# Side-chain swaps in a minibinder against a Burkholderia VWFA domain

The target is a VWFA domain-containing protein from Burkholderia sp. Bp9143, and the sequence used may be a single domain of it. Its binding site is a largely hydrophobic β-strand flanked by helices, with charged residues around the rim.

Target sequence: MAMTIALSRLDFRDEARRLLIVLTDGEAGDPEMLASAYAYAKSADIEVVTIFIGDSTRGVHQTRAAMKSGGYAEQMSVVKSPDELPRCVIEAVRRSI

Starting binder, 81 residues: SFSKKEKREAKKLFKKLLPYLPGIIAYFLKEKGLLKKADLFVPVLKAIKLDGKVEFKGFSIKDHLKKHPKVMTKEEIEKLI

Backbone model:
Amino acid sequence: MAMTIALSRLDFRDEARRLLIVLTDGEAGDPEMLASAYAYAKSADIEVVTIFIGDSTRGVHQTRAAMKSGGYAEQMSVVKSPDELPRCVIEAVRRSI
Amino acid sequence: SFSKKEKREAKKLFKKLLPYLPGIIAYFLKEKGLLKKADLFVPVLKAIKLDGKVEFKGFSIKDHLKKHPKVMTKEEIEKLI
């Protein structure tokens, strides 16, 4: 899974803060691996900003459930149309910084 | 759920935004009085498709500030929204 690979690369970084920005449409394929990735990020003290693309209620719920494993469920930003994407990403990053 | 066309448009807008993210983050660090503590690495993971093609790109904010010591302005950021 791509998120696990990104987190393993971040674990080798020596910067004081490591922030992963995830852009997803909820079609990650394996919800258990996604939940494990968020839990790993929390245990490694890696900050995660999650941007969900789309208005799928099922996709949002499944992604938010996986994020709960790392305590990130309240920090998802949902982009409901493509035109909102720049603002949503910028605002999500501002909240994290 | 986004159509295939909408997903392509979102990906295009994100690629346009991506080069500005280090400058945007530097602006927010300055706004919060954290610029001297900009020891931050930011990879970006995109997973917009079922086939899971992944674009991984990371940037060091400290290195960005060495190359671009003048921080983006609020006005420059507003043009991206």

Every structure here is computed, and each effect on binding is a judgment drawn from the predicted interface, not a measurement.

At the start, the binder's first strand, Leu40 to Ala47, pairs with the target strand from Arg17 to Leu23. The binder's first helix lays Phe14, Leu17, Ile24, Ile25 and Phe28 along the target's C-terminal helix. Each design is made from the running best, initially this starting binder, and compared with it.

## Leu40Tyr and Ile77Thr

The Leu40Tyr and Ile77Thr design is predicted to preserve affinity. On the binder's first strand, tyrosine rests against target Arg17 as leucine does. In its third helix, the smaller, polar threonine gives up isoleucine's contact with target Ile90, which suggests that this contact is dispensable. Neither swap is kept.

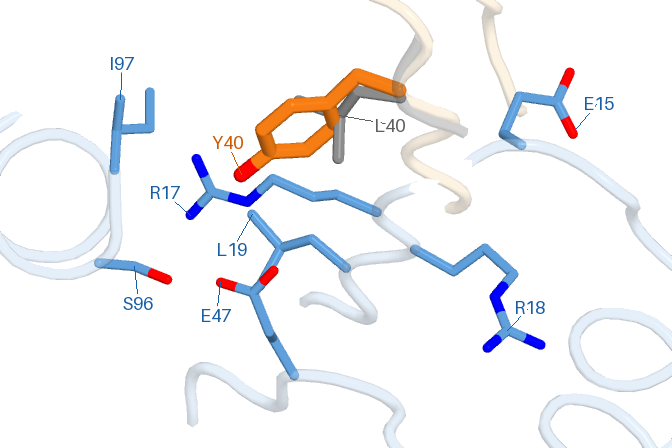
Leu40Tyr near target Arg17, Arg18 and Leu19, with the old side chain gray, the new one orange and target residues blue. Only one of the repeated predictions is pictured each time, with dashes for its possible hydrogen bonds; the discussion ignores those that don't recur across predictions.

## Leu13Lys and Lys49Glu

After Leu13Lys and Lys49Glu, the modelled interface is more stable, and this design becomes the running best. In the binder's first helix, Lys13 retains leucine's contact with target Pro82 and adds a salt bridge to Asp83. Binder loop position 49 trades glancing contact with target Asp25 and Glu27 for an equally faint one with Leu23.

Both swaps plausibly suit these acidic surroundings, but neither is tested alone. The pose also shifts, and the strand pairing slips so that binder Val44 takes over from Phe41 opposite target Arg17 and Leu19.

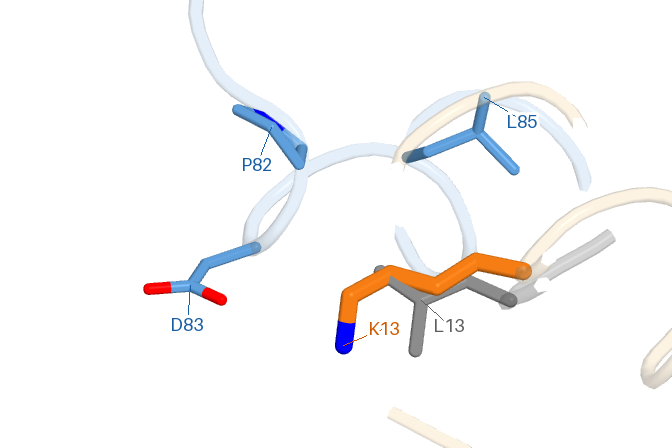
Leu13Lys beside target Pro82, Asp83 and Leu85.

## Leu29Gln and Val44Leu

Introducing Leu29Gln and Val44Leu lowers predicted affinity, so both are dropped. Binder Val44 has backbone hydrogen bonds to target Arg17 and Leu19 and touches Leu10, Arg13, Glu15 and Arg18. Its replacement, in a shifted pose, only grazes target Ile21. In the binder's first helix, polar Gln29 loses most of leucine's contact with target Ile97. Either loss could be responsible.

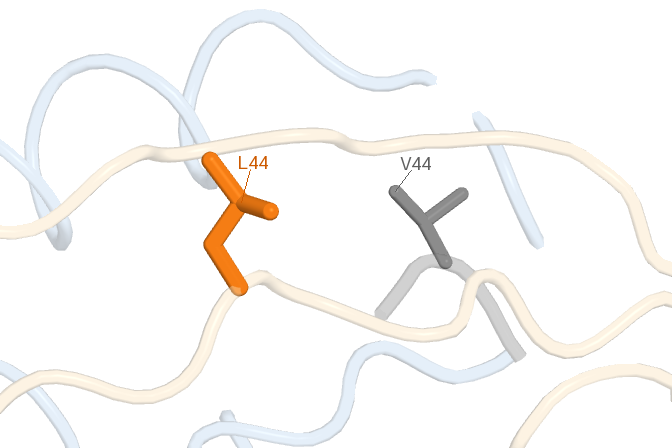
Val44Leu, with the old binder laid onto the new pose and no target residue close enough to draw.

## Ser1Tyr and Phe56Gln

Carrying Ser1Tyr and Phe56Gln, the binder is expected to attach less firmly. At its N-terminus, a faint contact with target Asp55 becomes a backbone hydrogen bond. On its second strand, Gln56 hydrogen-bonds to target Arg9, where phenylalanine has no steady partner. These gains do not explain the decline, which may instead reflect binder Val44 losing its backbone bond to target Arg17 and its contacts with Glu15 and Arg18. The swaps are discarded.

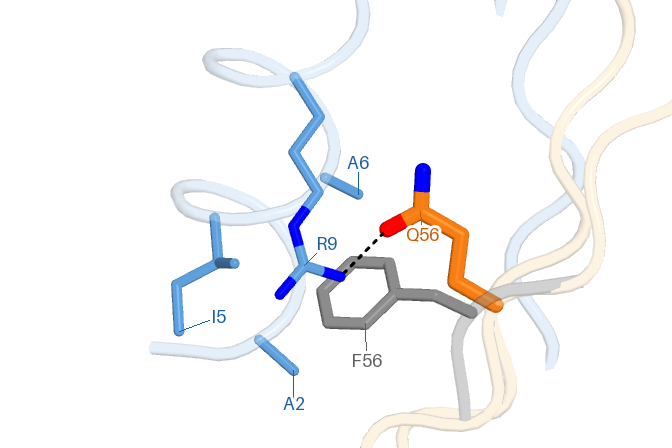
Phe56Gln with target Ala2, Ile5, Ala6 and Arg9.

## Phe41Tyr and Ala47Leu

The Phe41Tyr and Ala47Leu design is computed to be affinity-preserving. Both swaps lie on the binder's first strand, and the pose shifts. Where Phe41 only touches target Arg17, tyrosine pairs with the backbone of Arg17 and Leu19. Where Ala47 skims target Ile21, leucine pairs with Leu23 and Asp25. Losses elsewhere, including binder Lys11's salt bridge to target Asp25, may offset this. The running best stands.

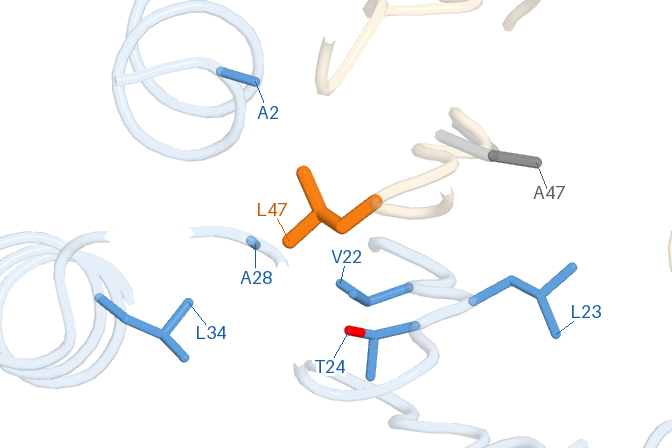
Ala47Leu near target Val22, Leu23, Thr24 and Ala28, with the old binder laid onto the new pose.

## Glu6Arg

After Glu6Arg, the modelled interface is about as stable as before. Both side chains lean from the binder's first helix onto target Pro82 without forming a salt bridge, so the sign of the charge seems to matter little here. The swap is not kept.

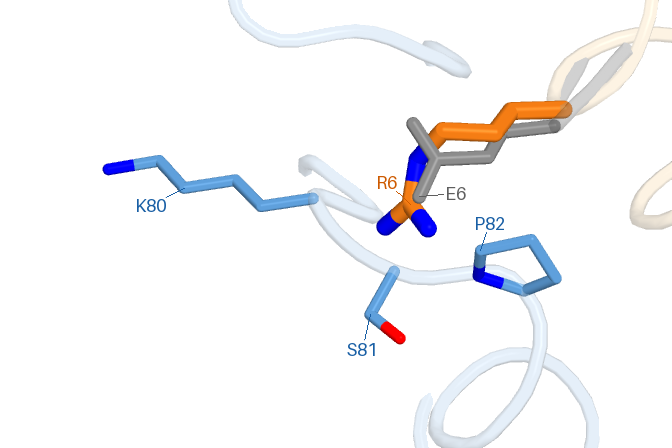
Glu6Arg beside target Lys80, Ser81 and Pro82.

## Lys32Ile and Glu49Asp

Introducing Lys32Ile and Glu49Asp leaves predicted affinity essentially unchanged. In the binder's first helix, isoleucine cannot make lysine's hydrogen bond to the backbone of target Arg94, and it hardly reaches Ile97. Either acid at binder position 49 merely brushes target Leu23. The hydrogen bond looks expendable, though a regained salt bridge from binder Lys7 to target Asp25 may compensate. Neither swap goes forward.

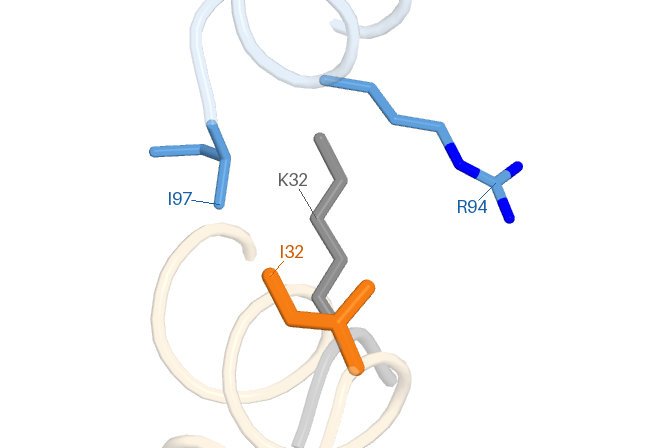
Lys32Ile with target Arg94 and Ile97.

## Ile48Phe and Ser60Arg

With Ile48Phe and Ser60Arg, the binder is expected to hold about as firmly. Its loop residue Ile48 pairs with the backbone of target Ile21 and Leu23. As the pose shifts, phenylalanine forgoes those bonds and lies against target Leu23, Asp25 and Ile53. On the binder's second strand, Arg60 turns serine's marginal contact into a salt bridge with target Glu15, but also approaches the like-charged Arg13. Gains and costs may cancel, and both swaps are set aside.

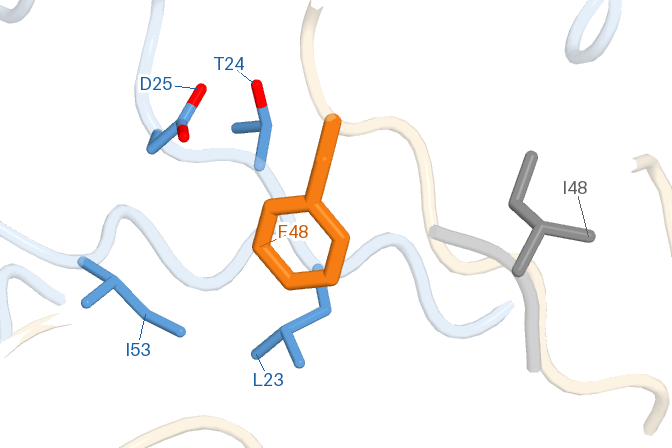
Ile48Phe near target Leu23, Asp25 and Ile53, with the old binder laid onto the new pose.

## Pro43Glu

Pro43Glu is predicted to enhance affinity and joins the running best. Proline, in the binder's first strand, has only slight contact with target Arg17, Leu19 and Ile97. In the new pose, glutamate pairs with the backbone of target Leu19 and Ile21, touches Leu10 and Leu20, and forms a salt bridge with Arg9. The strand returns to its starting alignment. Proline has no backbone NH to donate, so completing the strand pairing is a likely benefit, alongside the new side-chain contacts.

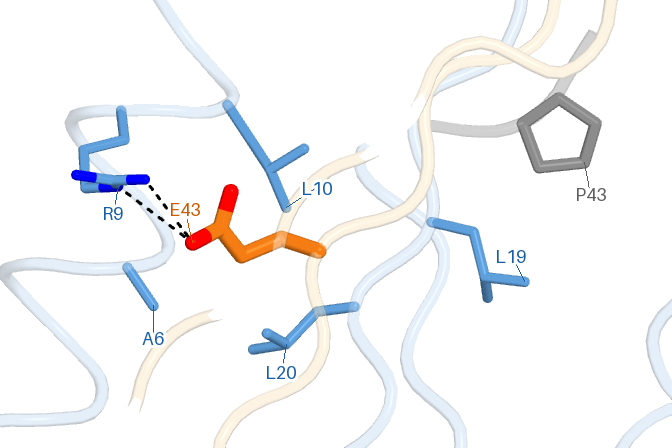
Pro43Glu among target Arg9, Leu10, Leu19 and Leu20, with the old binder laid onto the new pose.

## Lys46Ile and Ala47Gln

Following Lys46Ile and Ala47Gln, the computed interface is more stable, and both swaps are carried forward. At the end of the binder's first strand, Gln47 keeps alanine's backbone pairing with target Leu23 and also reaches Ala28. Binder Ile46 touches target Leu23 less than lisine's longer side chain does, but β-branched residues generally favor strands. Binder Glu43 and Phe56 also gain contact with target Ala6 and Arg9, respectively. The strand may be better seated, though neither swap can be credited alone.

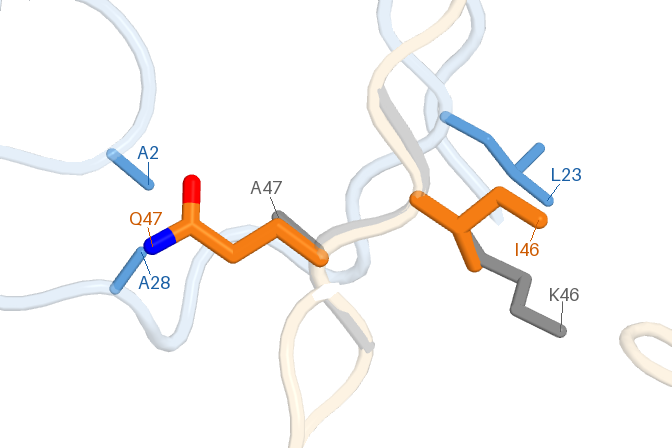
Lys46Ile and Ala47Gln with target Ala2, Leu23 and Ala28.

## Glu43Pro

Introducing Glu43Pro sharply reduces predicted affinity. Proline still touches target Leu10 and Leu20 and pairs with Ile21, but the backbone bond to Leu19, the salt bridge to Arg9 and the contact with Ala6 all disappear. As a lone swap, this reversal shows how much binder position 43 matters, without separating backbone from side-chain effects. Glu43 stays.

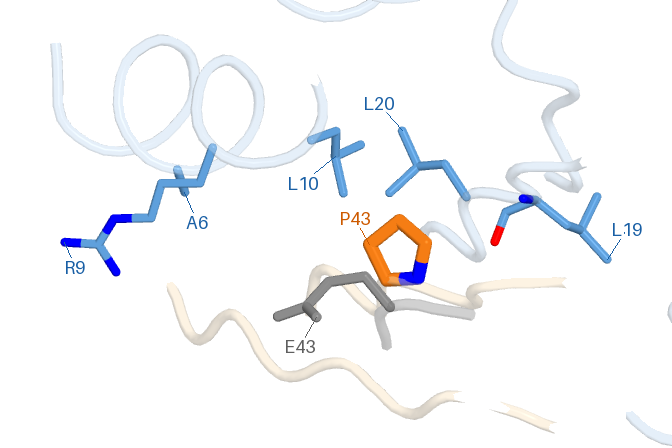
Glu43Pro among target Ala6, Arg9, Leu10, Leu19 and Leu20.

## Ile24Leu and Phe28Leu

Carrying Ile24Leu and Phe28Leu, the binder is predicted to attach with similar firmness. In its first helix, Leu24 keeps isoleucine's contact with target Ile90. Binder Leu28 loses phenylalanine's reach to that residue but still meets target Val93, Arg94 and Ile97. This largely hydrophobic surface appears to tolerate different shapes. The running best is unchanged.

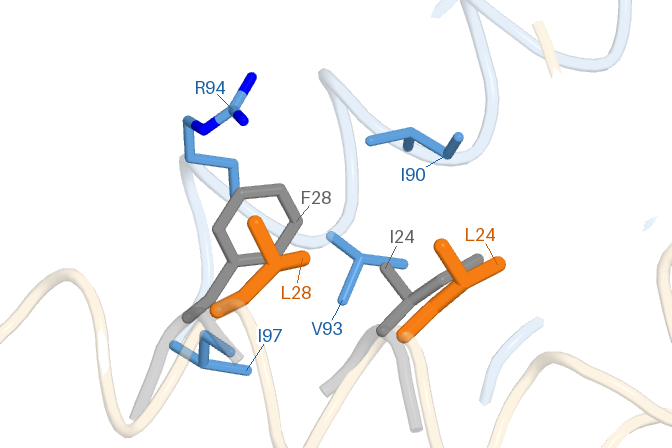
Ile24Leu and Phe28Leu against target Ile90, Val93, Arg94 and Ile97.

## Phe28Asn and Phe41Asn

The Phe28Asn and Phe41Asn design is modelled as affinity-preserving. On the binder's helix, Asn28 lets go of target Ile90 and Val93 while retaining Arg94 and Ile97. On its strand, Asn41 loses target Leu10 and Arg13, and pairs with Ala16 and Arg17 instead of Arg17 and Leu19. The contacts do not explain why removing both rings costs so little. Neither swap is adopted.

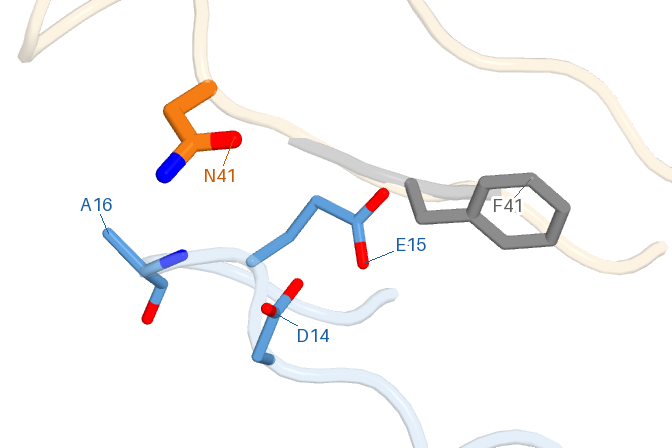
Phe41Asn near target Asp14, Glu15 and Ala16, with the old binder laid onto the new pose.

## Glu43Tyr and Ile81Ser

After Glu43Tyr and Ile81Ser, the predicted interface is about equally stable. Binder Tyr43 keeps glutamate's packing and its backbone bonds to target Leu19 and Ile21, while a hydrogen bond replaces the salt bridge to Arg9. A negative charge therefore seems optional here. At the binder's C-terminus, Ser81 keeps contact with target Arg87 but loses Ile90. The swaps are not retained.

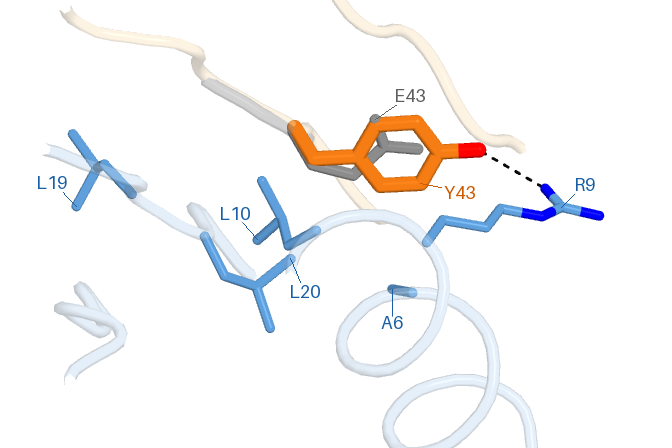
Glu43Tyr with target Ala6, Arg9, Leu10, Leu19 and Leu20.

## Ala10Val and Ile46Asp

Introducing Ala10Val and Ile46Asp makes little difference to computed affinity. In the binder's first helix, valine settles against target Ile53, Pro82 and Leu85, which alanine scarcely reaches. Binder Asp46, like isoleucine, only grazes target Leu23, while nearby binder Glu49 loses its hold on target Asp25 and Glu27. The swaps may offset each other or may both be neutral, and neither is kept.

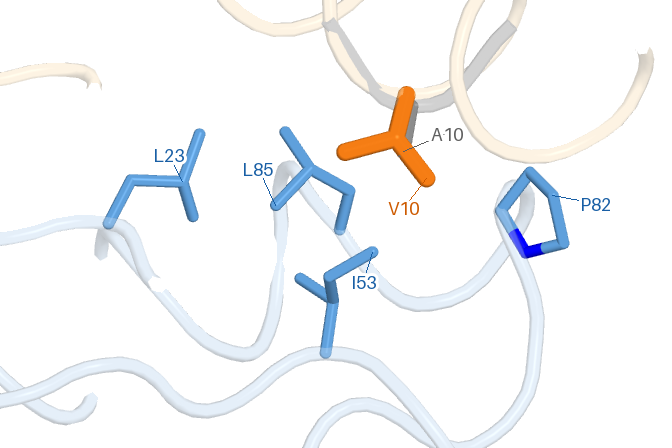
Ala10Val among target Leu23, Ile53, Pro82 and Leu85.

## Phe28Asn

With Phe28Asn alone, the binder is expected to attach about as firmly as before. This helix position again loses target Ile90 and Val93 and keeps Arg94 and Ile97. The ring seems dispensable, perhaps because binder Ile24 and Ile25 still cover the hydrophobic patch. The swap is not carried forward.

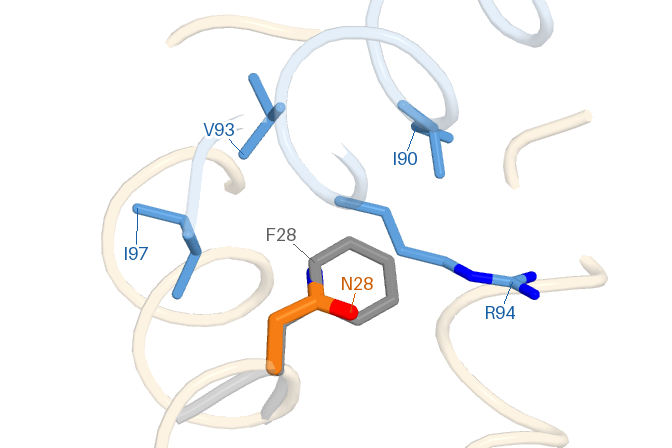
Phe28Asn beside target Ile90, Val93, Arg94 and Ile97.

## The overall best design

The best design carries Leu13Lys, Pro43Glu, Lys46Ile, Ala47Gln and Lys49Glu. It is predicted to bind far better than the starting binder, and its interface is modelled with confidence.

Final sequence: SFSKKEKREAKKKFKKLLPYLPGIIAYFLKEKGLLKKADLFVEVLIQIELDGKVEFKGFSIKDHLKKHPKVMTKEEIEKLI

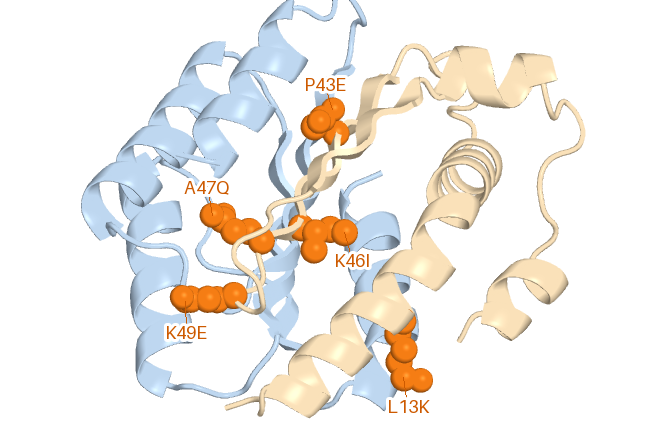
The final complex, with the target pale blue, the binder pale orange and side chains that differ from the start as orange spheres.

## What this target wants from a binder

The predictions favor a binder strand paired along target Arg17 to Leu23. Binder position 43 gives the clearest lesson: it appears to need a backbone NH for target Leu19, and both side chains that do well, glutamate and tyrosine, offer a polar tip to target Arg9. Isoleucine and glutamine at binder positions 46 and 47 are favored as a pair. So are lysine at 13, facing target Asp83, and glutamate at 49.

In the model, binder Val42, Val44 and Leu45 supply hydrophobic contact along the target strand, while binder Phe14, Leu17, Ile24 and Ile25 cover the target's C-terminal helix. Most of these are never varied, so their importance is inferred from structure. Binder positions 6 and 28 tolerate quite different chemistry, as do 32 and 41 within paired swaps.

Above all, the predictions disfavor proline at binder position 43. They also disfavor Leu29Gln with Val44Leu, and Ser1Tyr with Phe56Gln, both tested in the slipped alignment. All of these setbacks involve lost backbone hydrogen bonds to the target strand, so the predictions favor protecting that pairing before adding contacts at the rim.